# Substitutions in a minibinder against a bacterial XRE family transcriptional regulator

Target sequence: MSDGSEVPRGTGNVFADLGDANADAKQLKAQLAVEIIATLDRQSLSVREAAELAHVDPADIQRIRKADLSRFTVDRLLHILAAAA

Starting design, an 82-residue minibinder: QARISILRFLKGIVRARKALSLSYRFLRSILRAFAIVRNESEDEGEEISIDEFFDALSELVKEEGDEEAERHARKFKRYLRQ

Backbone model:
């Protein structure tokens, strides 16, 4: 049962290939972490300053720098990046 | 030729992610295209070119061989250029 050739309109079901979603999510988190670190480094922010800017615990900034991303959702990493930009 | 601030662009992605439930694969391609355009620009922290971003996004989606994502990227590009 596949309708992957159709443009989703009102159905929104491009997610039918979610069998790889966990691998895709892990890759996306890693890419976000790289961008967060690059953004913070361009601003010369300390860990404490970055945490204050992004409204997170300093330990979370350290986790991101160490690529310890299992505790973060994609949405949360996106919000951190947006706050830091 | 049209340019958008990086802050507004990222806020737009956050908003669209929630509203449209974008797949992780497509969102990954968006962020990779963003990184490519920023790495090629001296003005990394201020603005990005919308045309350059969508050119990079289209190439990344094409490399993955996902024809549906290619159509989505072209449709999204037409809407933003209007």
């Amino acid at each position: 049962m596949s309708d992957g050739s159709e443009v989703p309109r009102g159905t929104g079901n491009v997610f039918a290939d979610l069998g790889d979603a966990n691998a895709d999510a892990k890759q996306l988190k890693a890419q976000l972490a790289v961008e967060i670190i690059a953004t913070l480094d361009r601003q010369s922010l300390s860990v404490r300053e970055a945490a204050e800017l992004a409204h997170v615990d300093p330990a979370d900034i350290q986790r991101i720098r160490k690529a310890d991303l299992s505790r973060f959702t994609v949405d949360r990493l996106l919000h951190i990046l947006a706050a830091a930009a | 030729q049209a340019r958008i601030s990086i802050l507004r662009f990222l806020k737009g992605i956050v908003r669209a992610r929630k509203a449209l439930s974008l797949s992780y694969r497509f969102l990954r391609s968006i962020l990779r295209a963003f990184a490519i355009v920023r790495n090629e620009s001296e003005d990394e922290g201020e603005e990005i070119s919308i045309d350059e971003f969508f050119d990079a996004l289209s190439e990344l989606v094409k490399e993955e061989g996902d024809e549906e994502a290619e159509r989505h990227a072209r449709k999204f590009k037409r809407y933003l250029r209007q």

The site on this XRE family regulator spans two helical stretches, Asp24 to Arg42 and Val74 to Ala83, plus Ala85 at the chain's end. It mixes hydrophobic and charged side chains. All structures and outcomes here come from computation, not measurement.

Substitutions are always in the binder, and each variant is built on and compared with the running best, initially the starting design.

## 1. Arg32→Lys and Arg38→Asn

Both arginines sit in binder helix 2, with unknown contacts because the starting design cannot be reliably placed on the target. The variant is predicted to bind worse. It too lacks a dependable placement, leaving no structural explanation.

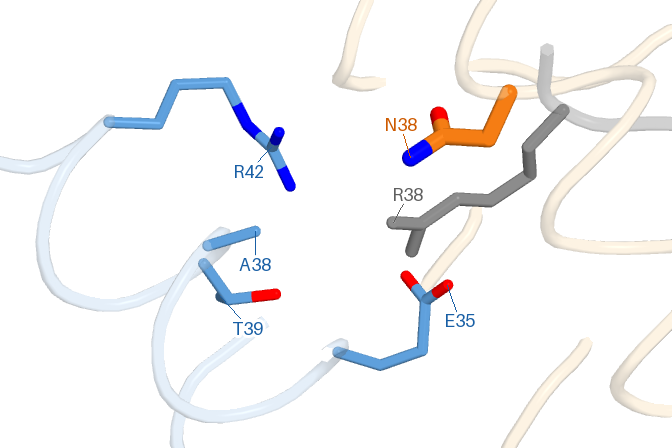
Arg38→Asn with target Glu35, Ala38, Thr39 and Arg42; close-ups show old side chains in gray, new ones in orange and target residues in blue. Only one of the repeated predictions is pictured each time, with dashes for its possible hydrogen bonds; the text goes by what most predictions agree on, which may be fewer bonds.

## 2. Val14→Ile and Arg28→Ser

Val14 in helix 1 and Arg28 in helix 2 likewise have no established partners. This pair is predicted to boost binding and becomes the running best. A defined interface emerges: Ile14 rests against target Leu78 and His79, while Ser28 hydrogen-bonds to target Gln31, partly through backbone. Either substitution could be responsible.

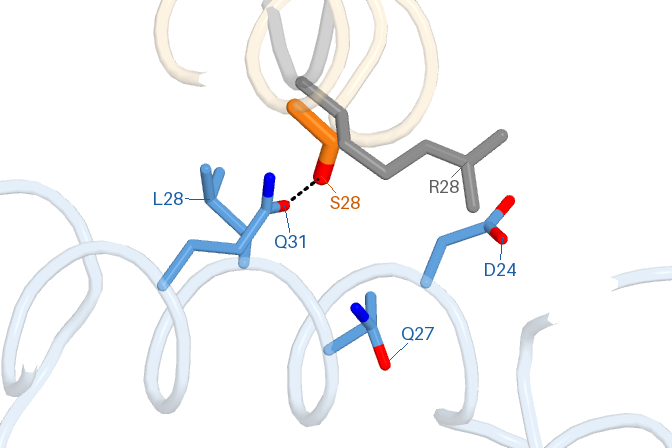
Arg28→Ser with target Asp24, Gln27, Leu28 and Gln31, the old binder overlaid on the new pose.

## 3. Leu7→Lys and Ser28→Arg

Leu7, in helix 1, only grazes target Ala82 and Ala85; Ser28 bonds to target Gln31. The variant is predicted to bind far better, and both substitutions are kept.

Lys7 lies against target Ala85 and hydrogen-bonds to the backbone of Ala82, Ala83 and Ala85. A helix's end exposes carbonyl oxygens, which plausibly suit lysine's positive tip. The restored Arg28 forms a salt bridge with target Asp24, hydrogen-bonds to Gln27 and packs against Gln27 and Leu28. Binder Arg38 also pairs with target Glu35.

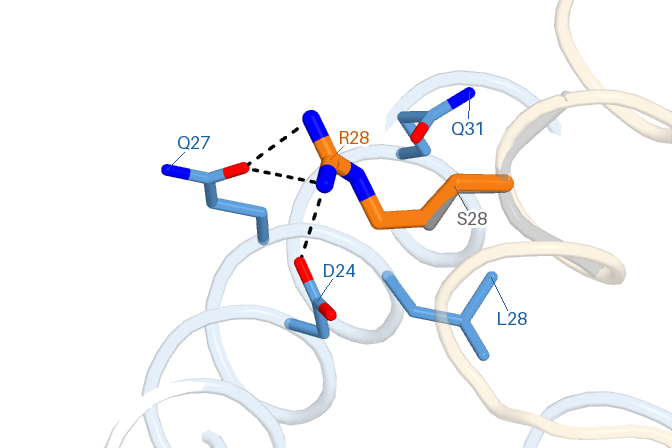
Ser28→Arg with target Asp24, Gln27, Leu28 and Gln31, the old binder overlaid on the new pose.

## 4. Arg32→Tyr and Phe34→Asn

In helix 2, Arg32 brushes target Gln31 and Phe34 leans on target Glu35. Together the substitutions are predicted to diminish binding sharply. Tyr32 remains peripheral, Asn34 finds no stable partner, and binder Arg38 loses its salt bridge. Weaker contact around target Glu35 may explain the drop.

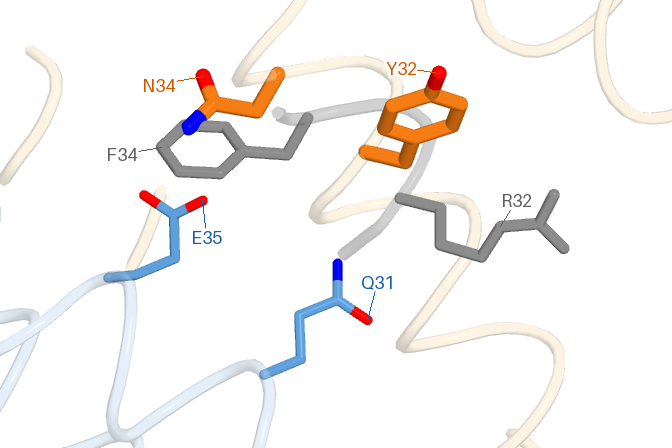
Arg32→Tyr and Phe34→Asn with target Gln31 and Glu35.

## 5. Lys7→Leu and Tyr24→Leu

Lys7 holds the target's terminal backbone, while Tyr24, in helix 2, covers target Asp24, Ala25, Leu28 and Val74. The variant is predicted to bind much worse, and its placement becomes uncertain. Leucine's side chain cannot donate Lys7's hydrogen bonds, a likely cost, though losing the tyrosine may also matter.

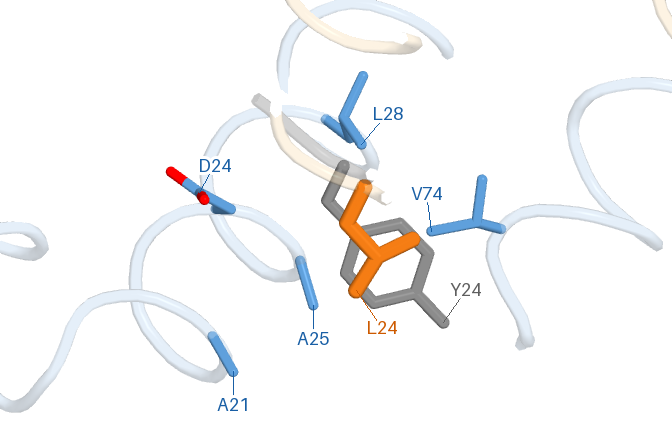
Tyr24→Leu with target Ala21, Asp24, Ala25, Leu28 and Val74.

## 6. Tyr24→Met and Ala35→Met

Tyr24 has its four target neighbors, and Ala35, also in helix 2, scarcely reaches target Glu35. These substitutions are predicted to diminish binding greatly. Met24 retains only target Val74, Met35 meets target Gln31, and binder Arg28 loses its hydrogen bond to target Gln27. Either methionine might disturb how the helix sits.

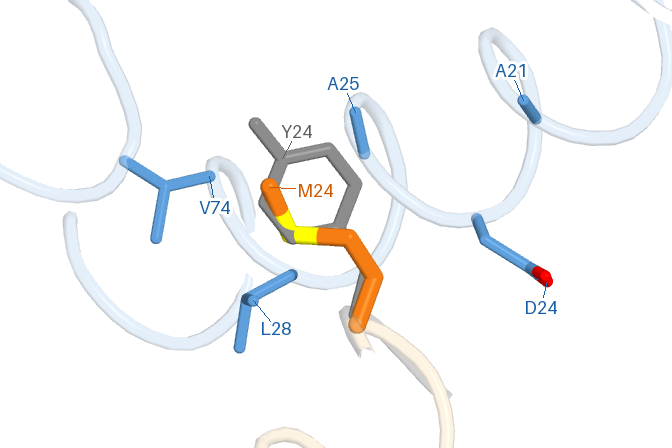
Tyr24→Met with target Ala21, Asp24, Ala25, Leu28 and Val74.

## 7. Arg17→Tyr and Arg25→His

Each arginine forms a salt bridge: Arg17 in helix 1 with target Asp75, and Arg25 in helix 2 with target Asp24. The result is predicted to bind far worse. Tyr17 turns to target Leu78, and His25 makes no lasting contact. Binder Lys18 picks up target Asp75, apparently without making up the loss.

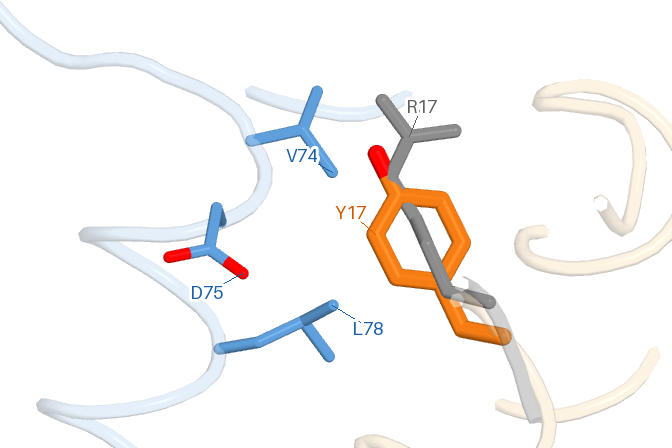
Arg17→Tyr with target Val74, Asp75 and Leu78.

## 8. Tyr24→Asp and Phe34→Lys

Tyr24 spans target Asp24, Ala25, Leu28 and Val74, and Phe34 lies against target Glu35. The variant is predicted to bind better and becomes the running best.

Lys34 now forms the salt bridge to target Glu35, while binder Arg38 gives up its own. Binder Asp24 keeps the tyrosine's partners except Val74. The charge match at position 34 is a plausible benefit, though not isolated; placing an aspartate beside target Asp24 offers no obvious one.

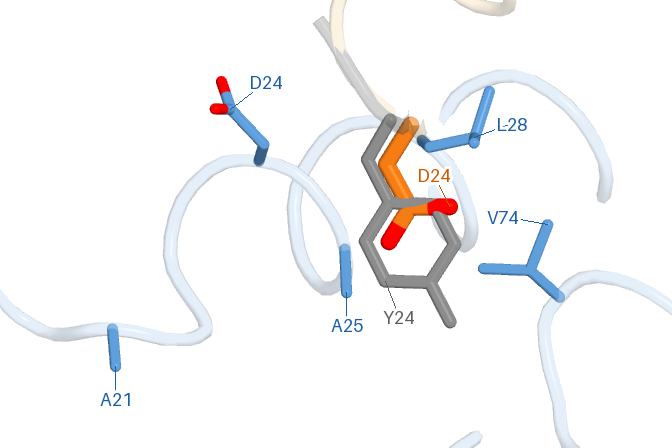
Tyr24→Asp with target Ala21, Asp24, Ala25, Leu28 and Val74.

## 9. Arg28→Ser and Ala35→Arg

Arg28 engages target Asp24, Gln27 and Leu28, whereas Ala35 hardly meets target Glu35. Predicted binding is about unchanged, so the running best stands. Ser28 again bonds to target Gln31, and Arg35 pairs with target Glu35. These contacts may offset those lost.

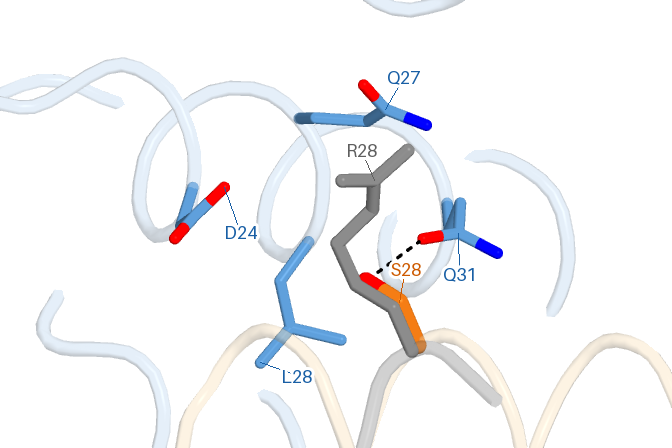
Arg28→Ser with target Asp24, Gln27, Leu28 and Gln31.

## 10. Lys7→Asp and Leu27→Ile

Lys7 bonds to the target's terminal backbone, and Leu27, in helix 2, rests on target Leu28. The pair is predicted to diminish binding severely, and no reliable placement remains. Aspartate would probably repel the oxygens that lysine binds, although isoleucine's branching could also disrupt packing.

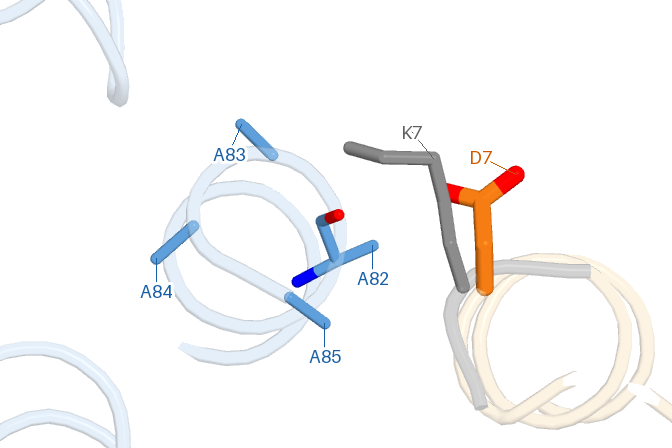
Lys7→Asp with target Ala82 through Ala85, the variant overlaid on the earlier design's pose.

## 11. Lys7→Trp and Arg25→His

Lys7 reaches target Ala82, Ala83 and Ala85, while Arg25 packs and pairs with target Asp24. This variant is predicted to bind much worse and cannot be placed with confidence. Tryptophan lacks lysine's charged, multi-donor tip, but His25 also featured in variant 7, so the blame may be shared.

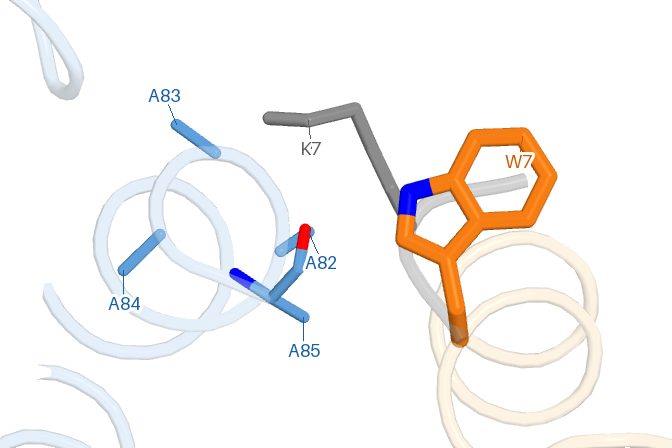
Lys7→Trp with target Ala82 through Ala85.

## 12. Ile14→Val and Arg32→Phe

Ile14 sits against target Leu78 and His79, and Arg32 skims target Gln31. The variant is predicted to bind worse. Both replacements keep the same partners, and binder Ile13 settles against target Leu78. Valine may fill the space less well, but the contacts do not explain the decline.

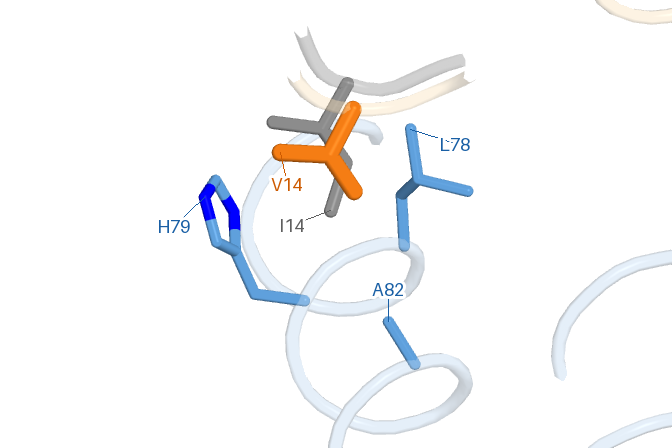
Ile14→Val with target Leu78, His79 and Ala82.

## 13. Arg25→Met and Ala35→Gly

Arg25 pairs with target Asp24, and Ala35 lies at the fringe of target Glu35. The substitutions are predicted to diminish binding sharply, leaving the placement uncertain. Methionine removes a charge and glycine tends to destabilize helices; their effects cannot be separated.

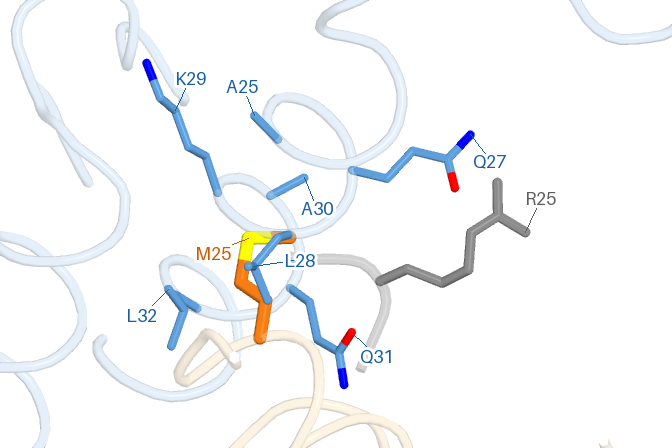
Arg25→Met with target Ala25 and Gln27 through Leu32, the variant overlaid on the earlier design's pose.

## 14. Asp24→Leu and Arg25→Lys

Binder Asp24 contacts target Asp24, Ala25 and Leu28, beside Arg25's salt bridge. The variant is predicted to bind far worse. Leu24 trades target Asp24 for Val74, Lys25 only grazes target Asp24, and binder Leu31 loses its packing against target Gln31. Helix 2 may have shifted unfavorably.

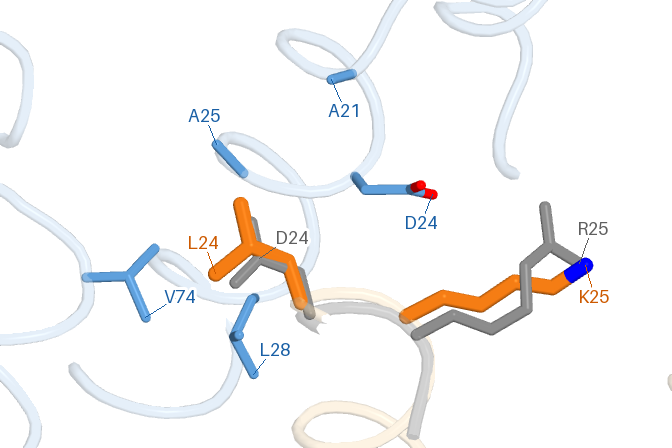
Asp24→Leu and Arg25→Lys with target Ala21, Asp24, Ala25, Leu28 and Val74.

## 15. Ile13→Val and Arg25→Ser

Ile13, in helix 1, lightly contacts target Leu78, and Arg25 pairs with target Asp24. The variant is predicted to bind about equally well and is not adopted. Val13 and Ser25 only brush those partners, while binder Glu46 gains a salt bridge with target Arg42. Arg25's bridge thus seems dispensable, at least with this possible compensation.

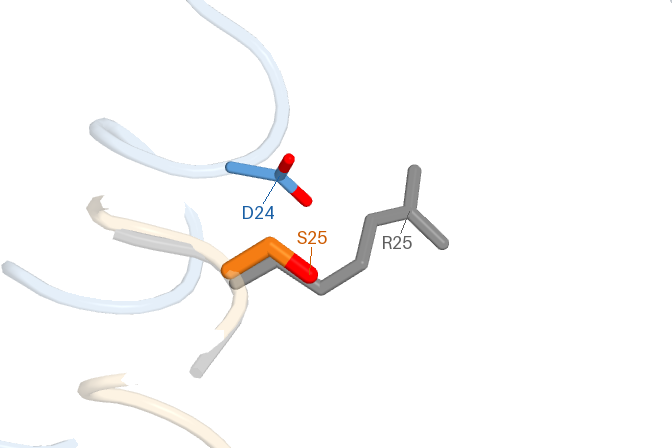
Arg25→Ser with target Asp24.

## 16. Ala2→Arg and Arg28→Ser

Ala2, in a loop, has no stable target partner; Arg28 engages target Asp24, Gln27 and Leu28. Predicted binding stays roughly level, and neither substitution is kept. Arg2 finds no partner either, and Ser28 returns to target Gln31. Serine and arginine appear comparable here, pointing toward Lys7 as the main contributor in variant 3.

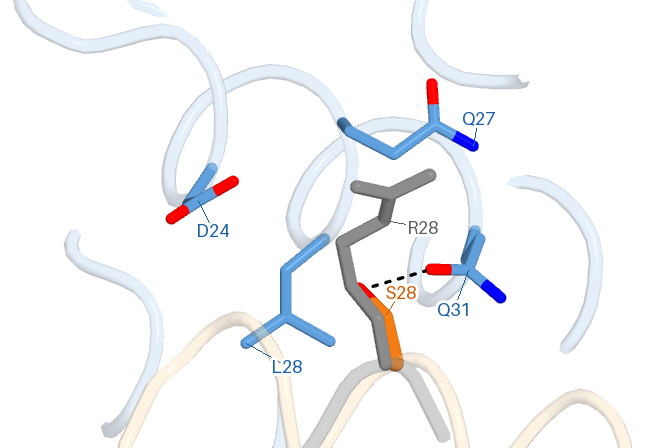
Arg28→Ser with target Asp24, Gln27, Leu28 and Gln31.

## 17. Leu10→Tyr and Leu31→Ile

Leu10, in helix 1, packs against target Leu81 and Ala82; Leu31, in helix 2, against target Gln31 and Leu32. The variant is predicted to bind much as before, so the running best remains. Tyr10 adds target Ala85 and Ile31 adds target Glu35, while binder Arg17 loses its packing against target Asp75. Both replacements preserve the original contacts, which probably explains the tolerance.

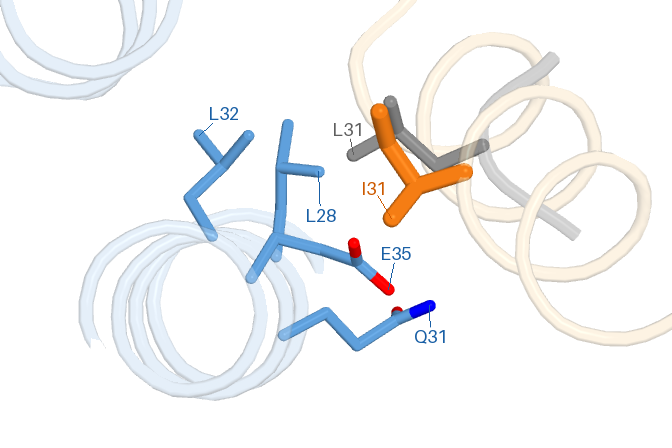
Leu31→Ile with target Leu28, Gln31, Leu32 and Glu35.

## 18. Arg17→Tyr and Leu27→Met

Arg17 packs and pairs with target Asp75, and Leu27 rests on target Leu28. The pair is predicted to diminish binding greatly. Tyr17 moves to target Val74 and Leu78, Met27 adds target Leu78, and binder Lys18 again takes over target Asp75. The echo of variant 7 suggests that hydrophobic contact replaces Arg17's salt bridge poorly, though neither variant isolates it.

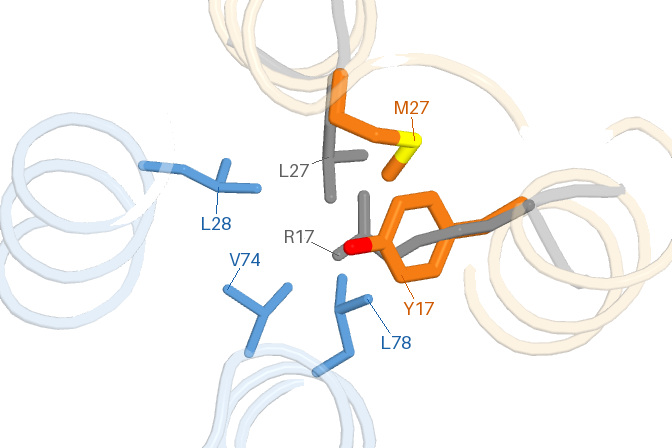
Arg17→Tyr and Leu27→Met with target Leu28, Val74 and Leu78, the old binder overlaid on the new pose.

## The overall best design

Variant 8 is the overall best: QARISIKRFLKGIIRARKALSLSDRFLRSILRAKAIVRNESEDEGEEISIDEFFDALSELVKEEGDEEAERHARKFKRYLRQ

It carries Leu7→Lys, Val14→Ile, Tyr24→Asp and Phe34→Lys. It is predicted to bind far better than the starting design, with a confidently modelled interface.

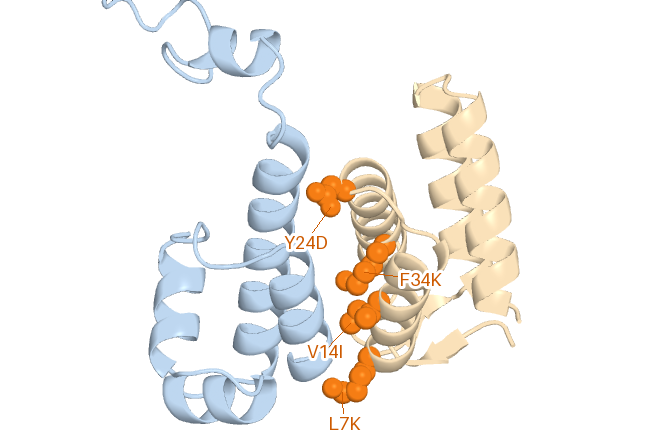
The whole final complex, with the target pale blue, the binder pale orange and side chains that differ from the start as orange spheres.

## What this target wants from a binder

The predictions favor a hydrophobic center bordered by positive side chains, although paired substitutions make each position's role an inference.

On binder helix 1, they favor lysine at 7 for the target's terminal backbone and arginine at 17 for target Asp75. Between them, leucine or tyrosine at 10 and isoleucine at 14 cover target Leu78, His79, Leu81 and Ala82.

On helix 2, they favor leucine at 27 against target Leu28, leucine or isoleucine at 31 against target Gln31 and Leu32, and lysine at 34 for target Glu35, alongside aspartate at 24. Positions 25 and 28 accept arginine, which pairs with target Asp24, or serine. Binder Arg38 ends up near the like-charged target Arg42, an unresolved potential repulsion.

The predictions argue against leucine, aspartate or tryptophan at 7, tyrosine at 17, leucine or methionine at 24, and histidine, methionine or lysine at 25. More tentatively, they disfavor isoleucine or methionine at 27, aromatics at 32, asparagine at 34, and glycine or methionine at 35.